User: The target is a phosphopantetheine-binding protein from Xenorhabdus.

Target sequence: QETSFARESYVAPEGEVEEQMAALWSALLGIGQVGRHDDFFALGGHSLRAIRLINLVQQHFAVHIELSRLFRHSTLTDFSRQVLLAVLTNEFNSDELNELVSTRGENYE

Starting nanobody, numbered sequentially along its chain: QVQLQESGGGLVQAGGSLRLSCAVSGITSGGYNAYWYRQAPGKQRELVAIIVLGSTTMYADSAKGRFTISRDNTKNTVYLQMDNLKPEDTAVYYCNARYLGTAYWGQGTQVTVSS

The two are predicted to dock like this:
């Protein structure tokens, strides 16, 4: 009674950071569900996708996080912990926060 | 599909208070992080407040101690409580939600603080 990635054999994300991270991984990788023990690279995350993930994570959580953190902590739960630590230690990405990222030609249509 | 609607702006005397609301639809309340920005005439848009992971907040220096960002997950609404308002706070205030790495913006609500 197993389906593809939406199976009971996966272990669901635990807590808000993991839930948000799983949604990011799912959207980026084009897969249904991401379990907390799933490995980004085992799910088809190659280095270009890793760079994309870091950009998405930094925009989504407003934090600075090095790409090397993903390579060293590549499961959903481990990488989510890295992001949570960045949030809790106020490692916000000040360049992203202070840019007028959407003012030119994107200002609400 | 994702829509943000700001409300609660208006004219207020210096020293007064306003609470801005940002009603969010098209995404669930646990799936996005929220920001308030403001833009005064002739100035660049600037960050005012952040709420990330439901309860972690950060404020621009100009807002610290006077403004409080919060959210109500049952109403899927983000708030900015602005106290001790000053004429320098006059601006259009924008709600911003970041969902799946994409930024969504409201149309803004005008706040005018008279001396």
């Amino acid at each position: 009674q197993e389906t593809s990635f939406a199976r009971e054999s996966y272990v669901a994300p635990e807590g808000e950071v993991e839930e948000q991270m799983a949604a990011l991984w799912s959207a980026l990788l084009g897969i249904g569900q991401v379990g907390r023990h799933d490995d980004f690279f085992a799910l088809g995350g190659h280095s270009l996708r890793a760079i994309r993930l870091i950009n998405l994570v930094q925009q989504h959580f407003a934090v600075h996080i090095e790409l090397s953190r993903l390579f060293r902590h590549s499961t959903l739960t481990d990488f989510s912990r890295q992001v949570l630590l960045a949030v809790l230690t106020n490692e916000f990405n000040s360049d992203e926060l202070n840019e007028l990222v959407s003012t030119r030609g994107e200002n609400y249509e | 599909q994702v829509q943000l609607q700001e409300s609660g702006g208006g004219l207020v005397q210096a020293g007064g208070s306003l609470r801005l609301s940002c009603a969010v639809s098209g995404i669930t309340s646990g799936g996005y992080n929220a920001y308030w920005y403001r833009q005064a005439p002739g100035k660049q848009r600037e960050l005012v407040a952040i709420i990330v992971l439901g309860s972690t907040t950060m404020y621009a220096d100009s807002a610290k101690g006077r403004f409080t960002i919060s959210r109500d997950n049952t109403k899927n609404t983000v708030y900015l409580q602005m106290d001790n308002l000053k004429p320098e706070d006059t601006a259009v205030y924008y709600c911003n939600a970041r969902y799946l790495g994409t930024a969504y913006w409201g149309q803004g609500t005008q706040v005018t603080v008279s001396s």

All structures and binding outcomes here are predictions, with no experiments behind them.

The binder's N33 hydrogen-bonds to target Q20 and H60, and its R98 to target Q59 and H60. Up, down, or flat: how does N33H+R98N affect predicted binding?

Reply: Down, sharply. No reliable pose emerges. Disrupted hydrogen bonds are a likely cause, though neither replacement is isolated.

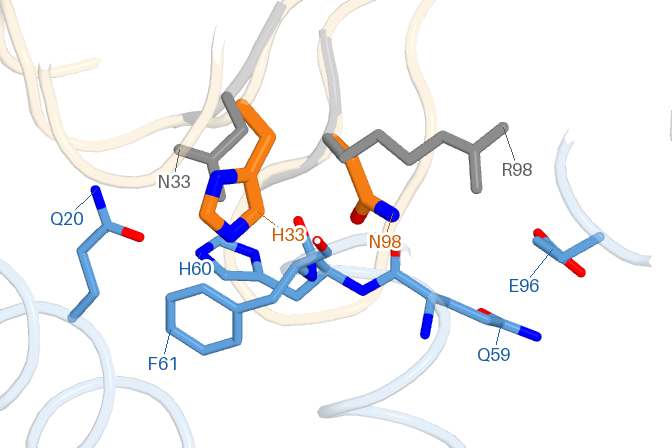
N33H+R98N overlaid on the earlier pose, with old side chains gray, new ones orange, and target residues, including Q20, Q59 and H60, blue. In every panel, a dashed line is a polar contact in that particular model; a bond that most other predictions lack is treated as absent in the text.

User: In the binder's CDR3, Y99 grazes target H60 and A103 makes no lasting target contact. Does Y99R+A103S weaken or strengthen the starting design's predicted grip?

Reply: It weakens it, leaving the binder's placement uncertain. Such sparse original contacts don't explain why.

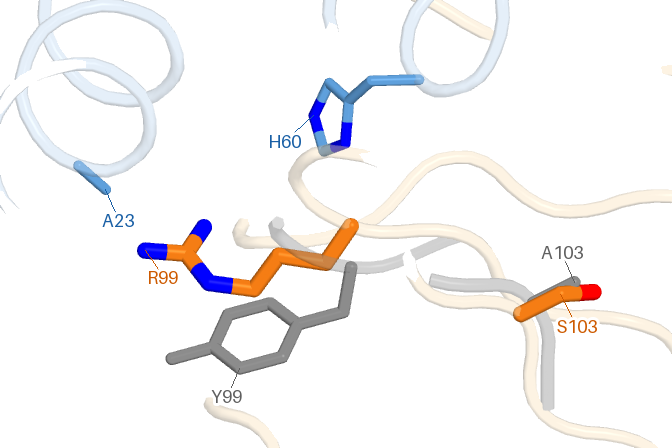
Y99R+A103S overlaid on the earlier pose, with target A23 and H60.

User: M58, in the binder's CDR2, rests against target F92. Is the M58A mutant predicted to gain or lose affinity?

Reply: It is expected to lose affinity, and no dependable pose appears. Alanine is probably too short to preserve methionine's hydrophobic contact.

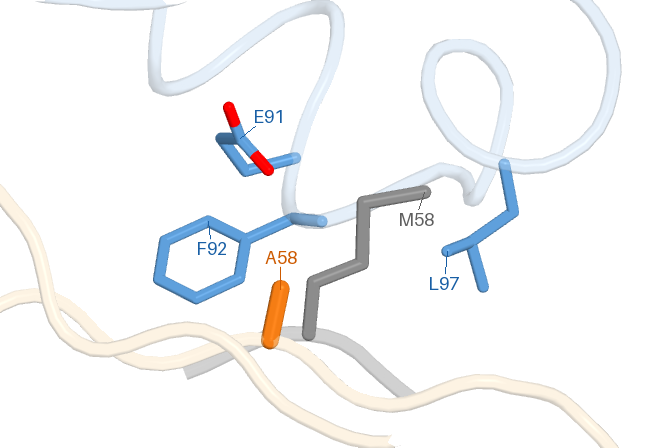
M58A with target E91, F92 and L97.

User: Binder Y32 brushes target Q20, and binder G54's backbone hydrogen-bonds to target E16. If the starting design acquires Y32N+G54Y, which way does predicted binding move?

Reply: Steeply downward, with no convincing pose. Tyrosine may crowd or strain a turn that suits glycine, but Y32N could also contribute.

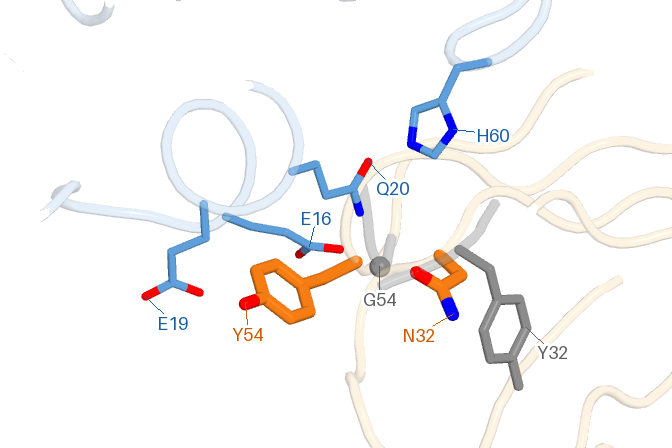
Y32N+G54Y overlaid on the earlier pose, with target E16, E19 and Q20.

User: G54S+L100Y changes that glycine and the binder's L100, which lies against target A23 and L24 and hydrogen-bonds through its backbone to target H60. Is predicted binding up, down, or flat?

Reply: Down, and the binder finds no clear position. A bulky, polar-tipped ring may suit leucine's hydrophobic patch poorly, though serine's share is unknown.

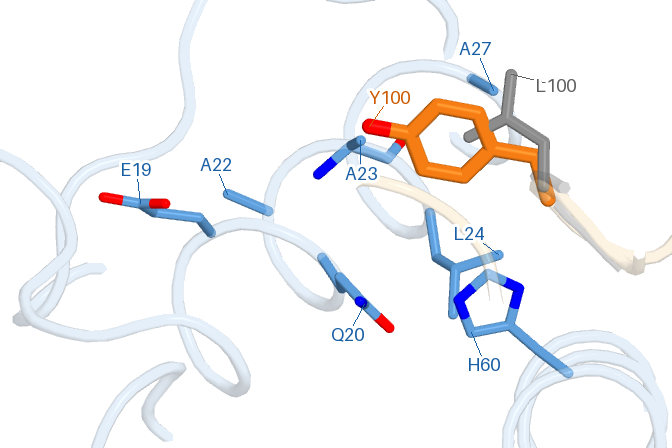
L100Y overlaid on the earlier pose, with target A23, L24 and H60.

User: Does L100F alone, at that same patch, weaken or strengthen the modelled grip?

Reply: It weakens it greatly, leaving no trustworthy pose. Phenylalanine is also hydrophobic, so shape is the likely problem: its rigid ring may not fit against the target helix.

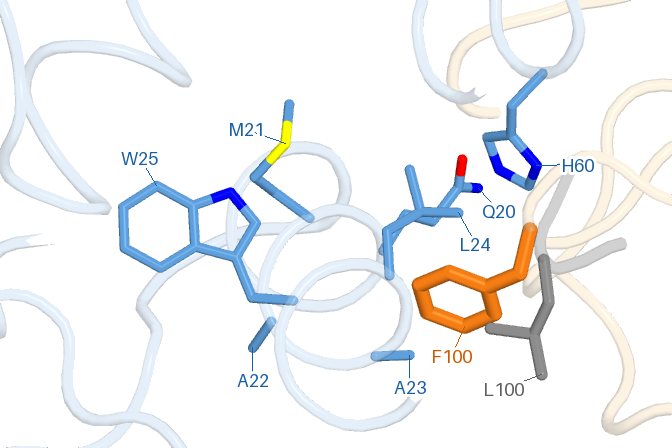
L100F overlaid on the earlier pose, with target Q20, A23 and L24.

User: N33T+G54V replaces the binder's hydrogen-bond partners for target Q20, H60 and E16. Is affinity predicted to rise or fall?

Reply: It is predicted to fall a long way, with the pose unresolved. Threonine may not reach asparagine's partners, and valine may strain the CDR2 turn.

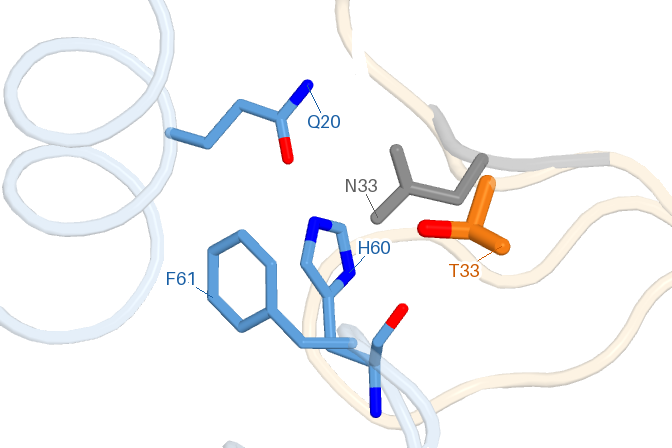
N33T overlaid on the earlier pose, with target Q20, H60 and F61.

User: Binder L53 nestles against target E16, V17, F61 and V87, while binder Y32 skims target Q20. Where would Y32F+L53V move predicted binding?

Reply: Far downward, with no credible docked arrangement. The shorter valine plausibly underfills a mostly hydrophobic pocket, although losing tyrosine's hydroxyl could matter too.

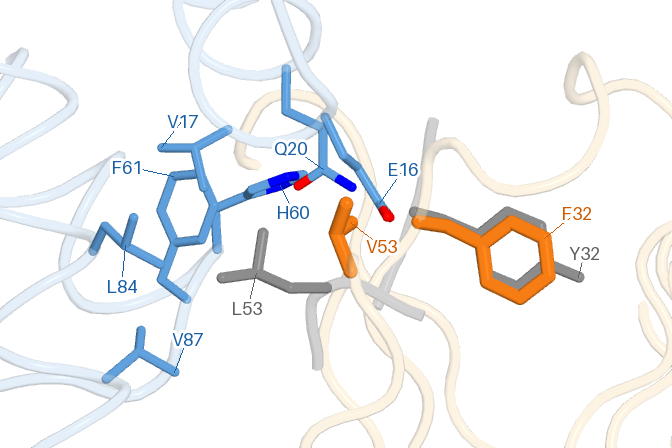
Y32F+L53V overlaid on the earlier pose, with target V17, Q20, F61 and V87.

User: Y32H+I50V alters that same tyrosine and the binder's I50, a CDR2 residue touching target L97. Up, down, or flat in the prediction?

Reply: Down, heavily, and the new contacts cannot be read reliably. Trimming isoleucine may loosen hydrophobic packing, but histidine's effect is not separable. The starting nanobody remains the best design so far.

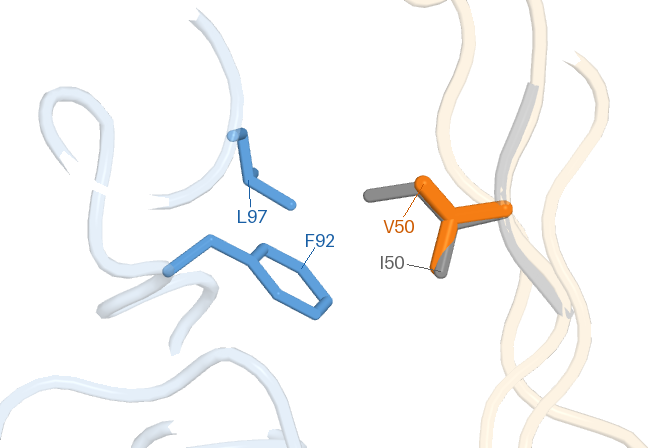
I50V overlaid on the earlier pose, with target F92 and L97.

User: G30, in the binder's CDR1, hydrogen-bonds through its backbone to target Q20. Does G30R weaken or strengthen the predicted grip?

Reply: It strengthens it, making this mutant the best design so far. R30 keeps the backbone bond, leans on target E16 and forms a salt bridge with target E19. Positive charge beside this acidic patch apparently outweighs the loss of binder G54's bond to target E16.

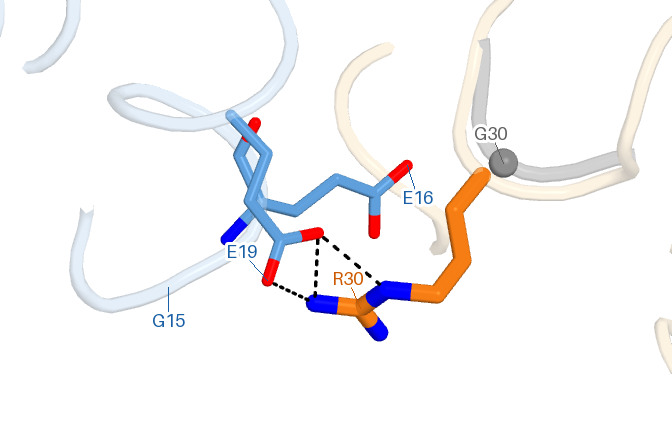
G30R with target G15, E16 and E19.

User: With G30R carried forward, binder V52 contacts target V87, and binder G101's backbone hydrogen-bonds to target H60. Is V52G+G101I expected to gain or lose affinity?

Reply: A large loss is expected, with no settled pose. Glycine removes a hydrophobic side chain from CDR2, and isoleucine's branching near the backbone may distort CDR3. Either could be responsible.

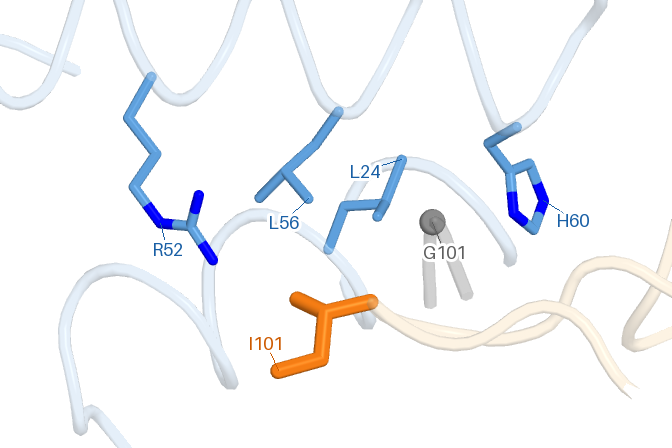
G101I overlaid on the earlier pose, with target L24, L56 and H60.

User: Binder T56 also sits against target V87. If the best design so far acquires T56N+G101N, again replacing the glycine bonded to target H60, which way does computed binding go?

Reply: Downward by a wide margin, and the placement is unreliable. Polar asparagines may be poor partners for these largely hydrophobic surfaces.

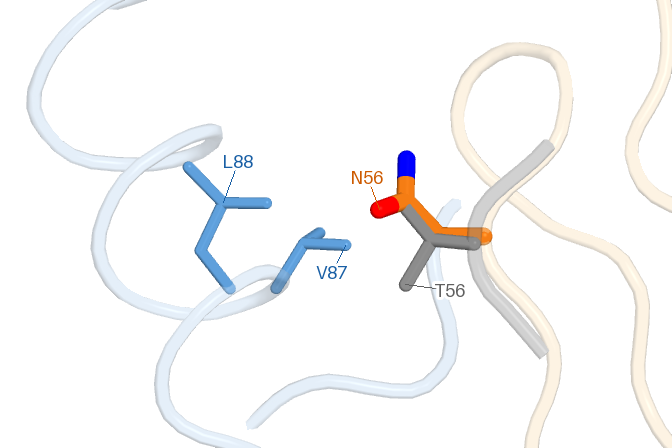
T56N overlaid on the earlier pose, with target V87 and L88.

User: Binder Y32 now lightly touches target Q20 and H60, and binder Y99 grazes that same histidine. Is predicted binding up, down, or flat with Y32F+Y99R?

Reply: Down. The binder adopts a different pose, in which both new residues only brush target A62. One or both tyrosines may help position the loops despite making little contact themselves.

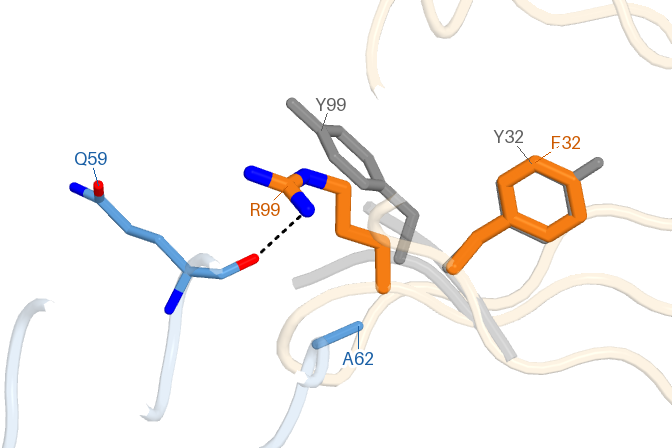
Y32F+Y99R with target Q59 and A62, the old binder overlaid on the new pose.

User: Binder G101 has its backbone bond to target H60, while binder A103 rests on the target's L100. Does G101L+A103S weaken or strengthen the modelled grip?

Reply: It strengthens it, and both replacements join G30R in the best design so far. Binder L101 meets target A27 and L56, and binder S103 skims target Y108. Binder M58 gains contact with target A62 as binder Y35 loses it, and binder R98 loses its backbone bond to target H60.

Leucine plausibly fills hydrophobic space, being less polar than asparagine and branching farther out than isoleucine. However, each replacement at binder position 101 comes with a second change, so leucine cannot take sole credit.

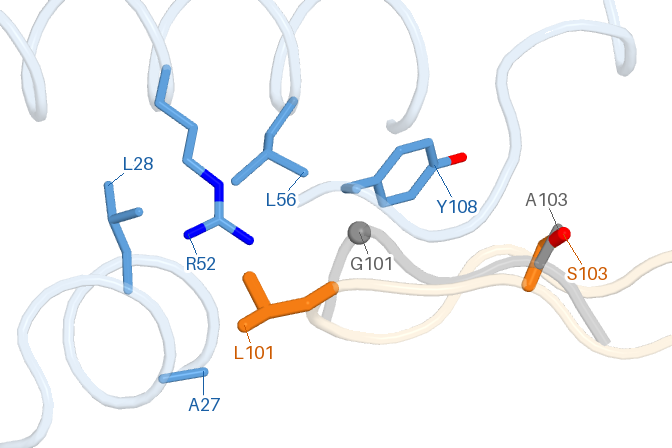
G101L+A103S with target A27, L56 and Y108, the old binder overlaid on the new pose.

User: Binder Y35 hydrogen-bonds to the backbones of target Q59 and H60 and touches target V101. Binder S55 has no persistent target contact. Is Y35F+S55T predicted to gain or lose affinity?

Reply: It is predicted to gain affinity, and both replacements are carried forward. F35 keeps the contact with target V101 but loses the hydrogen bonds, while T55 still has no regular target partner. These contacts don't explain the gain, though the hydroxyl may be costly to bury.

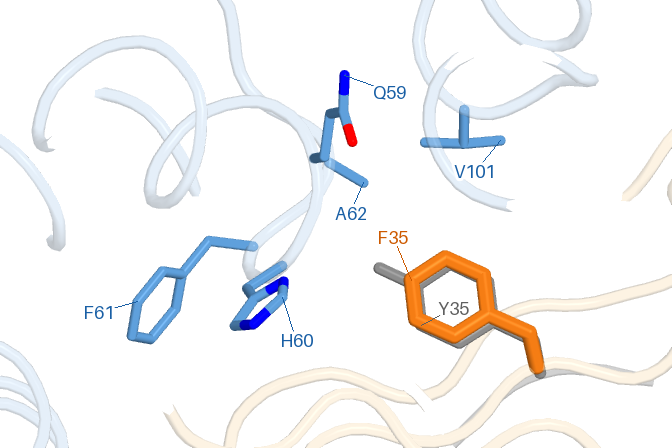
Y35F with target Q59, H60 and V101.

User: Binder F35 now lies against target V101. Where would F35W move the predicted binding of the best design so far?

Reply: Probably nowhere; it stays about flat, so F35 is kept. W35 touches target Q59, H60 and V101, but binder L47 loses its contact with that valine. The gains and the loss may cancel.

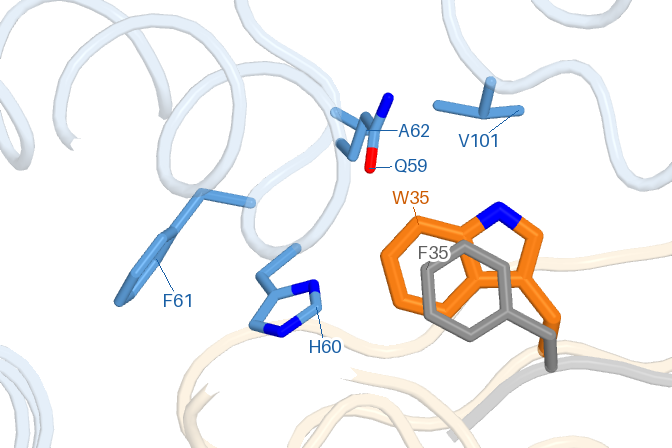
F35W with target Q59, H60 and V101.

User: Which design is best overall, and what does this target want from a binder?

Reply: The best carries G30R+Y35F+S55T+G101L+A103S. It has a confidently modelled interface and far better predicted binding than the start.

Final sequence: QVQLQESGGGLVQAGGSLRLSCAVSGITSRGYNAFWYRQAPGKQRELVAIIVLGTTTMYADSAKGRFTISRDNTKNTVYLQMDNLKPEDTAVYYCNARYLLTSYWGQGTQVTVSS

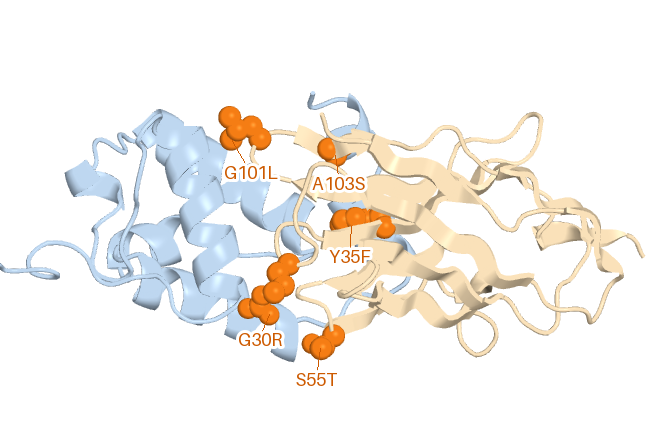
The final complex, with the target pale blue, the binder pale orange and side chains that differ from the start as orange spheres.

The predictions favor a positive side chain at binder position 30, where arginine ends up forming salt bridges with target E16 and E19. They also favor keeping the binder's polar N33 and R98, which engage target Q20, Q59 and H60.

Much of the remaining interface calls for well-fitted hydrophobic side chains. In the binder's CDR2, I50, V52, L53 and M58, together with T56, cover target V17, F61, A62, V87 and L97. In CDR3, leucines at 100 and 101 cover target A23, A27 and L28. Phenylalanine or tryptophan suits binder position 35, which meets target V101 alongside the binder's framework residues Y37 and L47.

The clearest things to avoid in the binder are shortening M58 to alanine and putting an aromatic ring at position 100. On the less certain evidence of paired replacements, the predictions also favor leaving Y32, G54 and Y99 alone and not shrinking I50, V52 or L53.